Client: My target is an (S)-ureidoglycine aminohydrolase cupin domain-containing protein: MSDRLIRFDKAAMEPETGAPDKAKVRSGRPTQKTWNFEDDGNGLFAGIWESSAGEWDVEYTEWEFFHILEGVSVLTEEGGEPVKLTAGDSFVIRPGFKGRWRVVEPTKKHYVVKV

My starting nanobody is: QVQLVETGGGLVQAGGSLRLSCAASGRTIKTYIIAWFRQAPGTEREFVALIDMLGDTNYADSVKGRFVISRDNDKNMAYLQMNSLKSEDTAIYYCGATRSFHTSPTLSEDEVSYWGQGTQVTVSS

Here is the predicted structure of the unmutated complex.
């Protein structure tokens, strides 16, 4: 592979671990792993994200494309209806989205983020 | 992965100043939020200050106007300048790093991906 073609290979990288701010967690004890395979140094990221079950408030100041690889989640914008997320679903979240992310079954996604 | 090492702790008189350094290795910290936390005996680790990848900063109310966080991405370093130190500032100070795609006035310890070992700051009267 050249420096211009990057394979998303989880075995080649240790993930970064974390969790949502405790103050934003509504239920459960969600923990997350992130493999940032693309990081251009200017706010462009791409990779794989996984989360265990739980529900937390989200507010996006960034742009995100994501594609669900596995699991079941529900994403609800304030004032809006719940949207079920399952394997094969793709979405864009634009800056200003405010709502909550509920992981019902441990969820994995590919993502592209621009900060 | 990212390894973080704090230096610059020590004993200082109240009203004095101290500068902590956080040296990172393994990866550039350019796209990381860097934060300082502190922990006094018998207390929870508490947020002190953060600086995001854009250079924007935030501080705990207890240190505003006295502490200044900064970063030098070329040297892979972050700093905490602590001025007008008080006895209640006595604690072990920890440097932490995480990639956060959201802006926030504070950072919880659960959101931190990498921690340093800590450096002791003791403020005597």
């Amino acid at each position: 592979m050249s420096d211009r073609l990057i394979r998303f290979d989880k075995a080649a990288m240790e993930p970064e671990t974390g969790a949502p701010d405790k103050a934003k967690v509504r239920s459960g004890r969600p923990t997350q792993k992130t493999w940032n395979f693309e990081d251009d140094g200017n706010g462009l990221f791409a990779g794989i994200w996984e989360s265990s079950a739980g529900e937390w408030d989200v507010e996006y100041t960034e742009w995100e494309f994501f594609h669900i690889l596995e699991g079941v989640s529900v994403l609800t914008e304030e004032g809006g209806e719940p949207v079920k997320l399952t394997a094969g679903d793709s979405f864009v979240i634009r800056p200003g989205f405010k709502g909550r992310w509920r992981v019902v079954e441990p969820t994995k996604k590919h993502y592209v983020v621009k900060v | 992965q990212v390894q973080l090492v704090e230096t610059g702790g020590g004993l200082v008189q109240a009203g004095g100043s101290l500068r902590l350094s956080c040296a990172a290795s393994g990866r550039t910290i350019k796209t990381y939020i860097i934060a300082w936390f502190r922990q006094a005996p018998g207390t929870e680790r508490e947020f002190v200050a953060l600086i995001d990848m854009l250079g924007d900063t935030n501080y705990a109310d207890s240190v505003k106007g006295r502490f200044v966080i900064s970063r030098d991405n070329d040297k892979n370093m972050a700093y905490l300048q602590m001025n007008s130190l008080k006895s209640e500032d006595t604690a072990i100070y920890y440097c932490g790093a995480t990639r956060s795609f959201h802006t926030s006035p504070t950072l919880s310890e659960d959101e931190v991906s990498y921690w340093g070992q800590g450096t002791q700051v003791t403020v005597s009267s």

Where does it sit?

Consultant: On an acid-rich surface that includes the target's E16, the stretch from T17 to K24, D39, F45 and the loop around E62. The binder's CDR1 and CDR3 make most of the contacts. Numbering runs sequentially along each chain, with no antibody scheme. All structures and binding outcomes here are computed, and none is measured.

Client: The binder's T31 hydrogen-bonds to target D39 and rests against G41 and F45, while its Y114 hydrogen-bonds to target E16. Would T31Y with Y114Q disrupt binding?

Consultant: Yes, predicted binding is weaker, so the starting design remains the current lead. No reliable pose emerges. Tyrosine may crowd position 31, or glutamine may miss the ring's contact with E16.

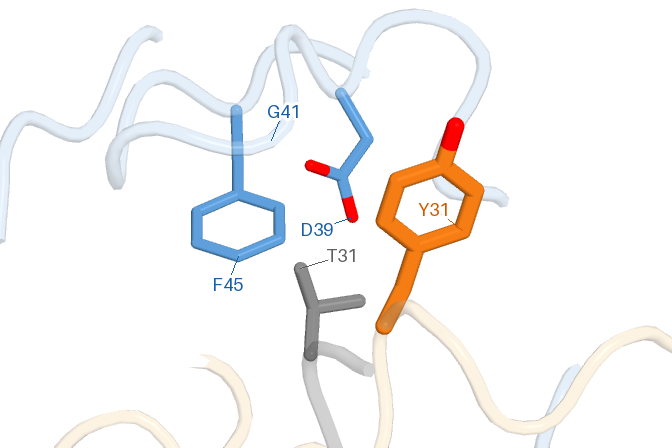
T31Y beside target D39, G41 and F45, with the old side chain gray, the new one orange and target residues blue. Dashes in these pictures mark polar contacts in a single prediction; the text follows the consensus of the predictions, so the two can differ.

Client: Binder D110 pairs backbones with target A19 and forms a salt bridge with K22. Suppose D110F came in with Y114H, which replaces the tyrosine on E16. What would happen?

Consultant: Binding is expected to weaken, and we drop both. The placement is uncertain, and either substitution could be responsible, although both losing steps so far remove Y114.

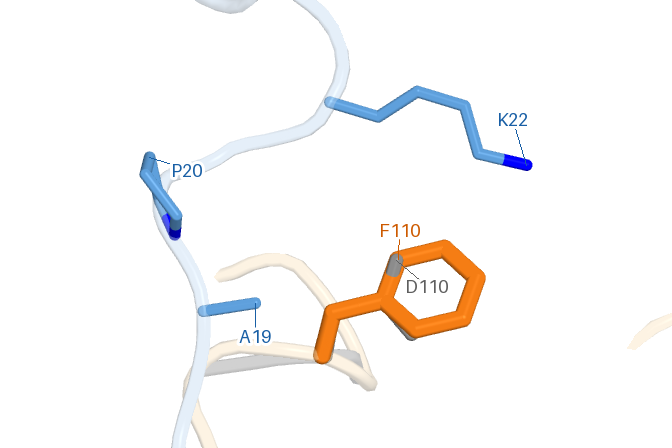
D110F with target A19, P20 and K22.

Client: In CDR3, S108 lies against target D21. Would swapping in S108G improve our hit?

Consultant: Yes, a predicted improvement, and it becomes the current lead. Glycine only grazes D21. Binder D110 gives up K22 and settles against A19, while binder E111 gains a backbone hydrogen bond to A19 and a salt bridge to K24. Glycine's flexibility probably lets the loop reseat.

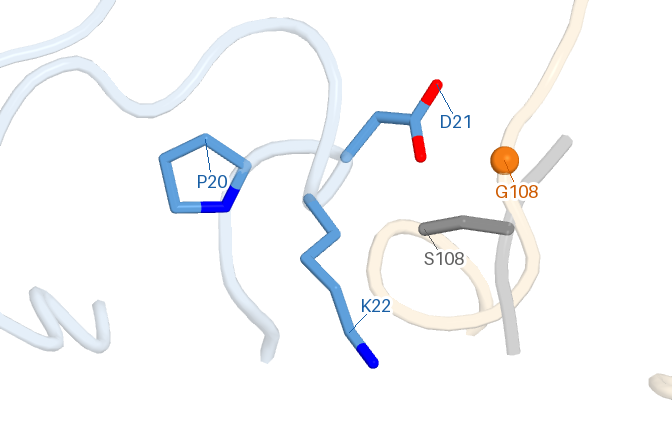
S108G with target P20, D21 and K22.

Client: Binder S113 hydrogen-bonds to the backbone of target T17. Does S113R compromise binding?

Consultant: Yes, severely in the prediction, so serine stays. There is no dependable pose, but a small hydroxyl so near the target's backbone plausibly leaves no room for arginine, however acidic the surroundings.

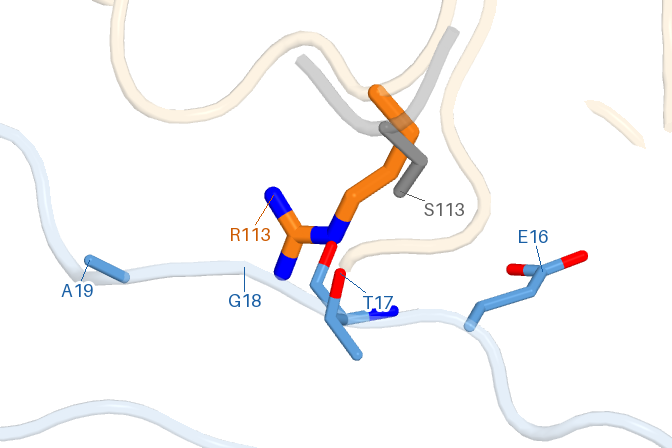
S113R with target E16, T17, G18 and A19.

Client: Y32, in CDR1, leans on target E16 and hydrogen-bonds to it. Would Y32E disrupt binding?

Consultant: Yes, modelled binding falls sharply, with no settled pose, and we keep tyrosine. The likely cause is trading a hydrogen-bond donor for a carboxylate that repels E16.

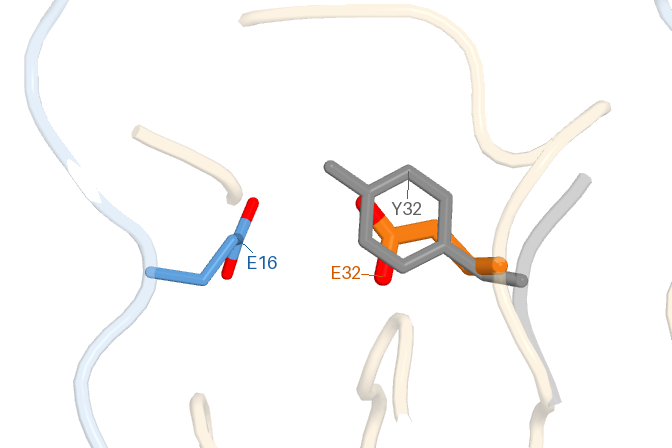
Y32E with target E16.

Client: Binder R99 forms salt bridges with target E16 and D39 and contacts F45. Suppose we introduced R99F?

Consultant: Probably little change in predicted binding, so the current lead stands. The pose shifts, placing the ring against target E16, T34 and N36. Binder L54 gains contact with V115 and F101 with target Y111, while T31 loses its bond to D39. New packing may offset the lost polar contacts.

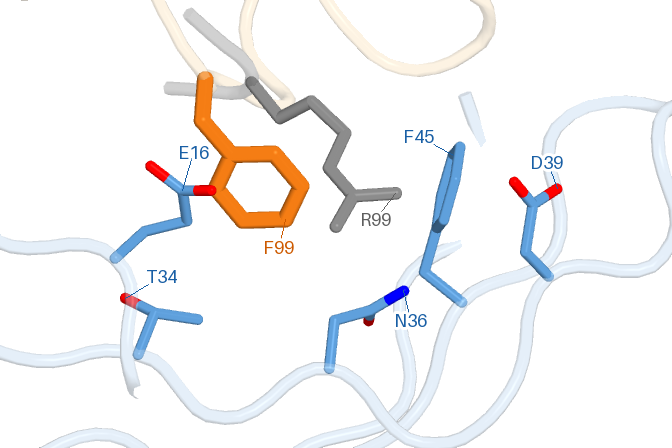
R99F with target E16, T34, N36, D39 and F45.

Client: Binder D110 now rests on target A19 and still shares a backbone bond with it. Would the D110Y variant improve our hit?

Consultant: Yes, the model favors it, and we carry it forward. Tyrosine keeps the backbone bond and lies against target K22. With the salt bridge already gone, the acid probably offered little, whereas a ring can cover lysine's hydrocarbon stem. This also casts suspicion on Y114H in the earlier D110F pair, though the background differs.

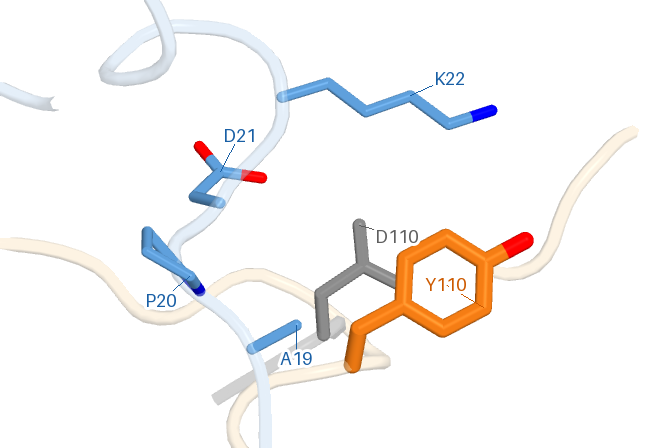
D110Y with target A19, P20, D21 and K22.

Client: Binder T28 has no consistent target contact, and G108 just brushes D21. Does T28S with G108S compromise binding?

Consultant: Yes, the predicted loss is large, and neither is kept. No trustworthy pose appears. Restoring serine may undo the reseating of CDR3, but T28S could also contribute.

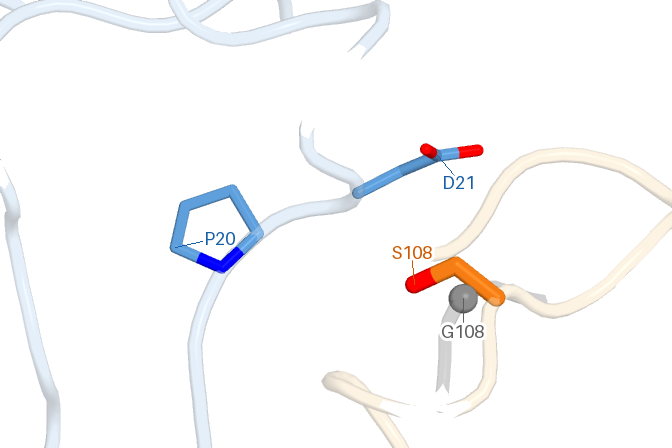
G108S with target P20 and D21.

Client: Binder K30 skims target G41 and N42, and F101 nestles against target F45, E62, V113 and V115. Would K30A with F101W disrupt binding?

Consultant: Yes, computed binding is much worse and the placement unclear, so both are discarded. Tryptophan may overfill that mostly hydrophobic patch, and losing a positive charge may also hurt on an acidic target.

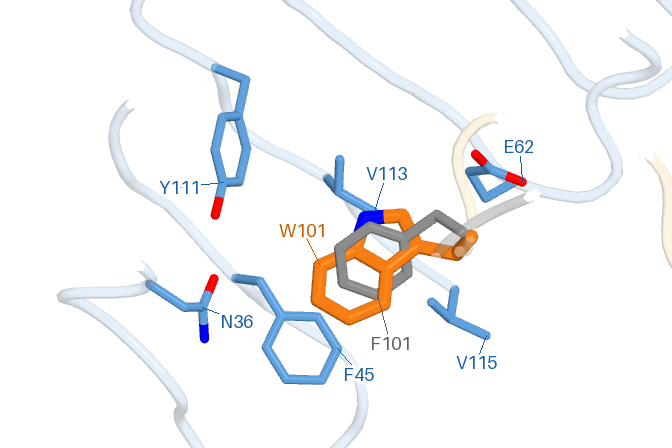
F101W with target N36, F45, E62, Y111, V113 and V115.

Client: Binder R27 has a salt bridge to target E16, and H102 now only grazes K24 and E59. Suppose we made R27Y and H102N?

Consultant: Binding would likely improve, and the pair joins the current lead. Y27 hydrogen-bonds to target D39. N102 fits against Y60, hydrogen-bonds to it, and uses its own backbone to bond with E62. The compact amide may suit this polar loop better, but the credit cannot be divided between the substitutions.

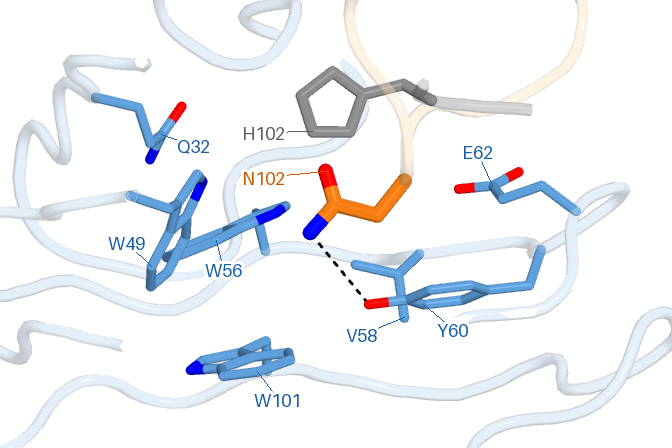
H102N with target Q32, W49, W56, V58, Y60, E62 and W101.

Client: Binder T103 has only glancing contact with target K24 and E59, as G108 does with D21. Would T103L with G108S improve our hit?

Consultant: No, a major predicted setback, without a reliable pose, so we keep neither. G108S again accompanies a loss, though leucine may also sit poorly among those charges.

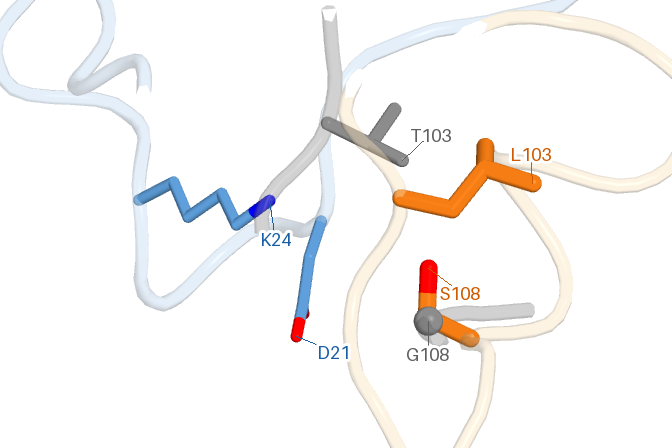
T103L and G108S with target D21 and K24.

Client: Binder T31 bonds to target D39 beside G41 and F45. R99 bridges E16 and D39 and touches N36 and F45. Does T31N with R99F compromise binding?

Consultant: Yes, heavily according to the model, and the current lead stays. The pose is unresolved. R99F alone was neutral in an earlier background, so perhaps changing both of these D39 partners is too much.

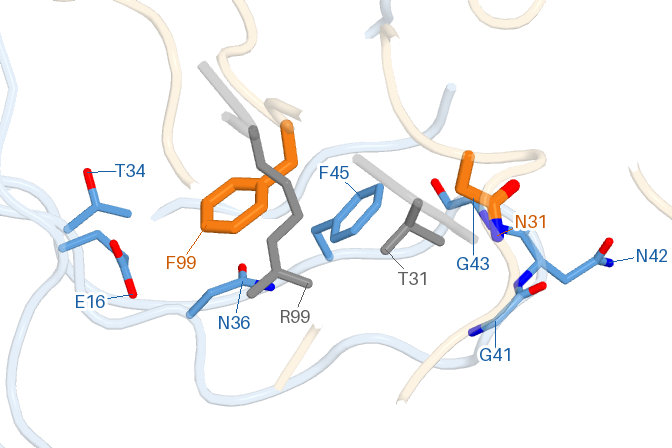
T31N and R99F with target E16, T34, N36, G41, N42, G43 and F45.

Client: Would R99F with T103L disrupt binding? That replaces the same bridging arginine and the threonine near target K24 and E59.

Consultant: Yes, predicted binding drops steeply, again with no firm pose, and both are rejected. T103L now features in two large losses, but never alone, and the current lead may also depend more on R99 than the earlier design did.

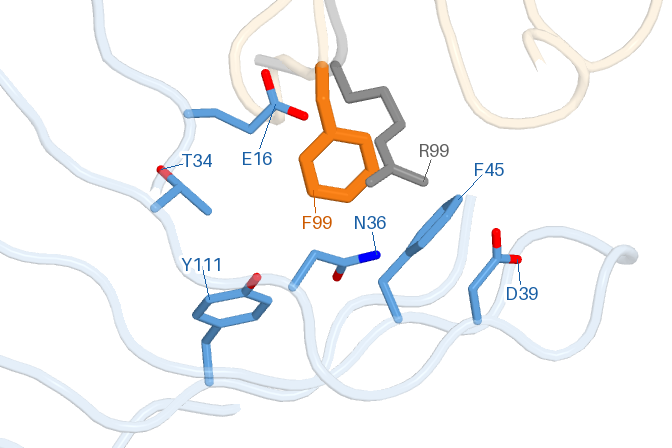
R99F with target E16, T34, N36, D39, F45 and Y111.

Client: M53, in CDR2, contacts target N42, G43 and V115, and binder S104 hydrogen-bonds to K24. Suppose we introduced M53L and S104L?

Consultant: Binding is expected to improve, and both go forward. L53 rests on V115 and L104 against K24. Binder E111 gains a bond to the backbone of D21, while R99 loses its bridge to E16. Better hydrophobic packing may explain the gain, though neither leucine is tested alone.

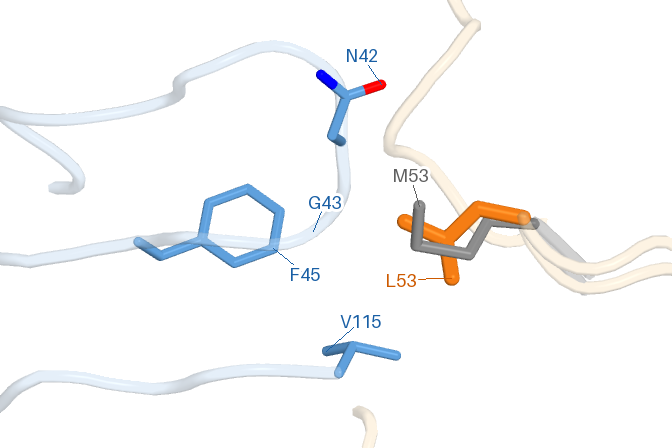
M53L with target N42, G43, F45 and V115.

Client: Binder E111 bonds to the backbones of target A19 and D21, lies against P20 and D21, and has a salt bridge with K24. Would E111Q improve our hit?

Consultant: Yes, it is a computed improvement and becomes the current lead. Glutamine keeps the A19 bond and P20 contact. Binder R99 regains E16, and N102 bonds to K24 and the backbone of D57, although packing by N102 on Y60 and L104 on K24 is lost. Removing a negative charge near D21 probably outweighs losing the salt bridge.

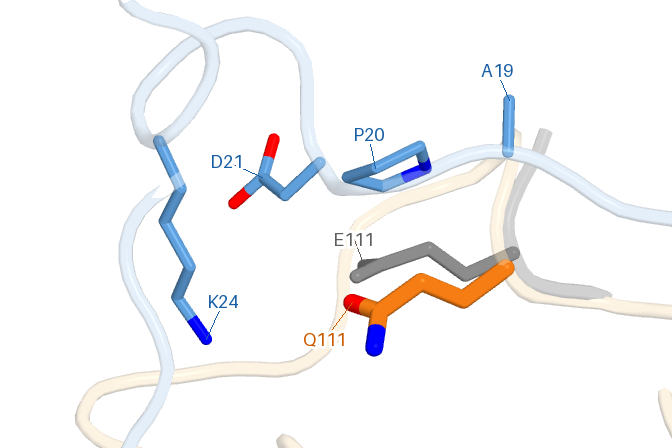
E111Q with target A19, P20, D21 and K24.

Client: Binder Y114 still rests on target E16 and hydrogen-bonds to it. Does Y114K compromise binding?

Consultant: Yes, the predicted loss is large, so tyrosine stays. The binder adopts a different pose, in which the lysine has no lasting target contact. Opposite charge apparently cannot replace the ring and hydroxyl, consistent with the losses involving glutamine and histidine here.

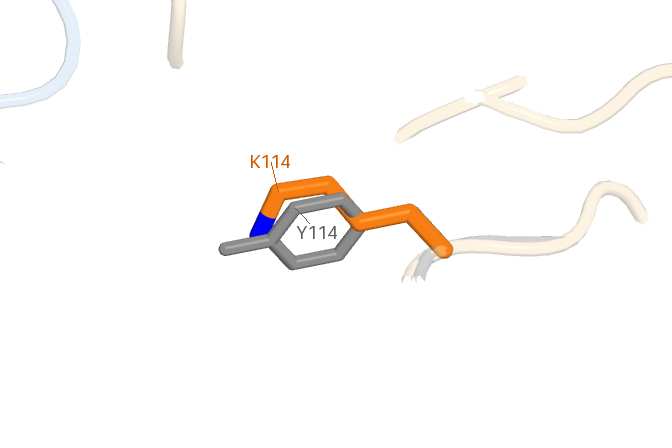
Y114K with the earlier binder overlaid on the new pose and no target residue near enough to draw.

Client: Binder T31 bonds to target D39 and presses on D39, G41 and F45, while T106 skims D21 and K24. Would T31S with T106Q disrupt binding?

Consultant: No, predicted binding improves, and we adopt both. S31 keeps the D39 bond and F45 contact, and Q106 only brushes D21. Binder K30 now reaches G41, R99 touches N36 and N102 gains a bond to K24, while L53 leaves V115. Losing a methyl may let CDR1 settle, but the contacts do not show which substitution matters.

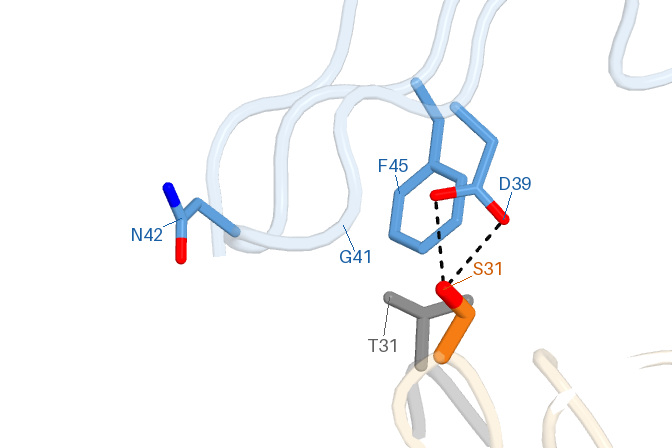
T31S with target D39, G41, N42 and F45.

Client: Which design comes out best overall?

Consultant: The current lead, which is predicted to bind far better than the start, with a confidently modelled interface. It carries R27Y, T31S, M53L, H102N, S104L, T106Q, S108G, D110Y and E111Q.

Its sequence is: QVQLVETGGGLVQAGGSLRLSCAASGYTIKSYIIAWFRQAPGTEREFVALIDLLGDTNYADSVKGRFVISRDNDKNMAYLQMNSLKSEDTAIYYCGATRSFNTLPQLGEYQVSYWGQGTQVTVSS

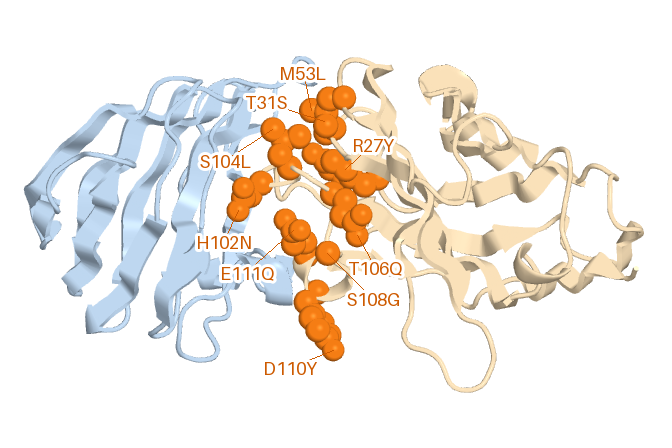
The final complex, with the target pale blue, the binder pale orange and side chains that differ from the start as orange spheres.

Client: So what does this target want from a binder?

Consultant: The predictions favor hydrogen-bond donors around its acids: binder Y32 and Y114 on target E16, Y27 and a small hydroxyl at 31 on D39, and R99 bridging both. Target F45 and V115 suit moderate hydrophobic bulk, with binder F101 on both and L53 on F45.

Along target T17 to K24, they favor close backbone pairing, with a small serine at binder 113, uncharged Y110 and Q111, and a flexible glycine at 108. Binder N102 and L104 meet target K24 and E59, while framework E44 forms a salt bridge with K22.

They argue against acids facing E16 or D21, a long side chain at 113, and replacing Y114, even with a positive charge. Larger residues at 31 and 101 and leucine at 103 also look risky, though each appears only in paired substitutions.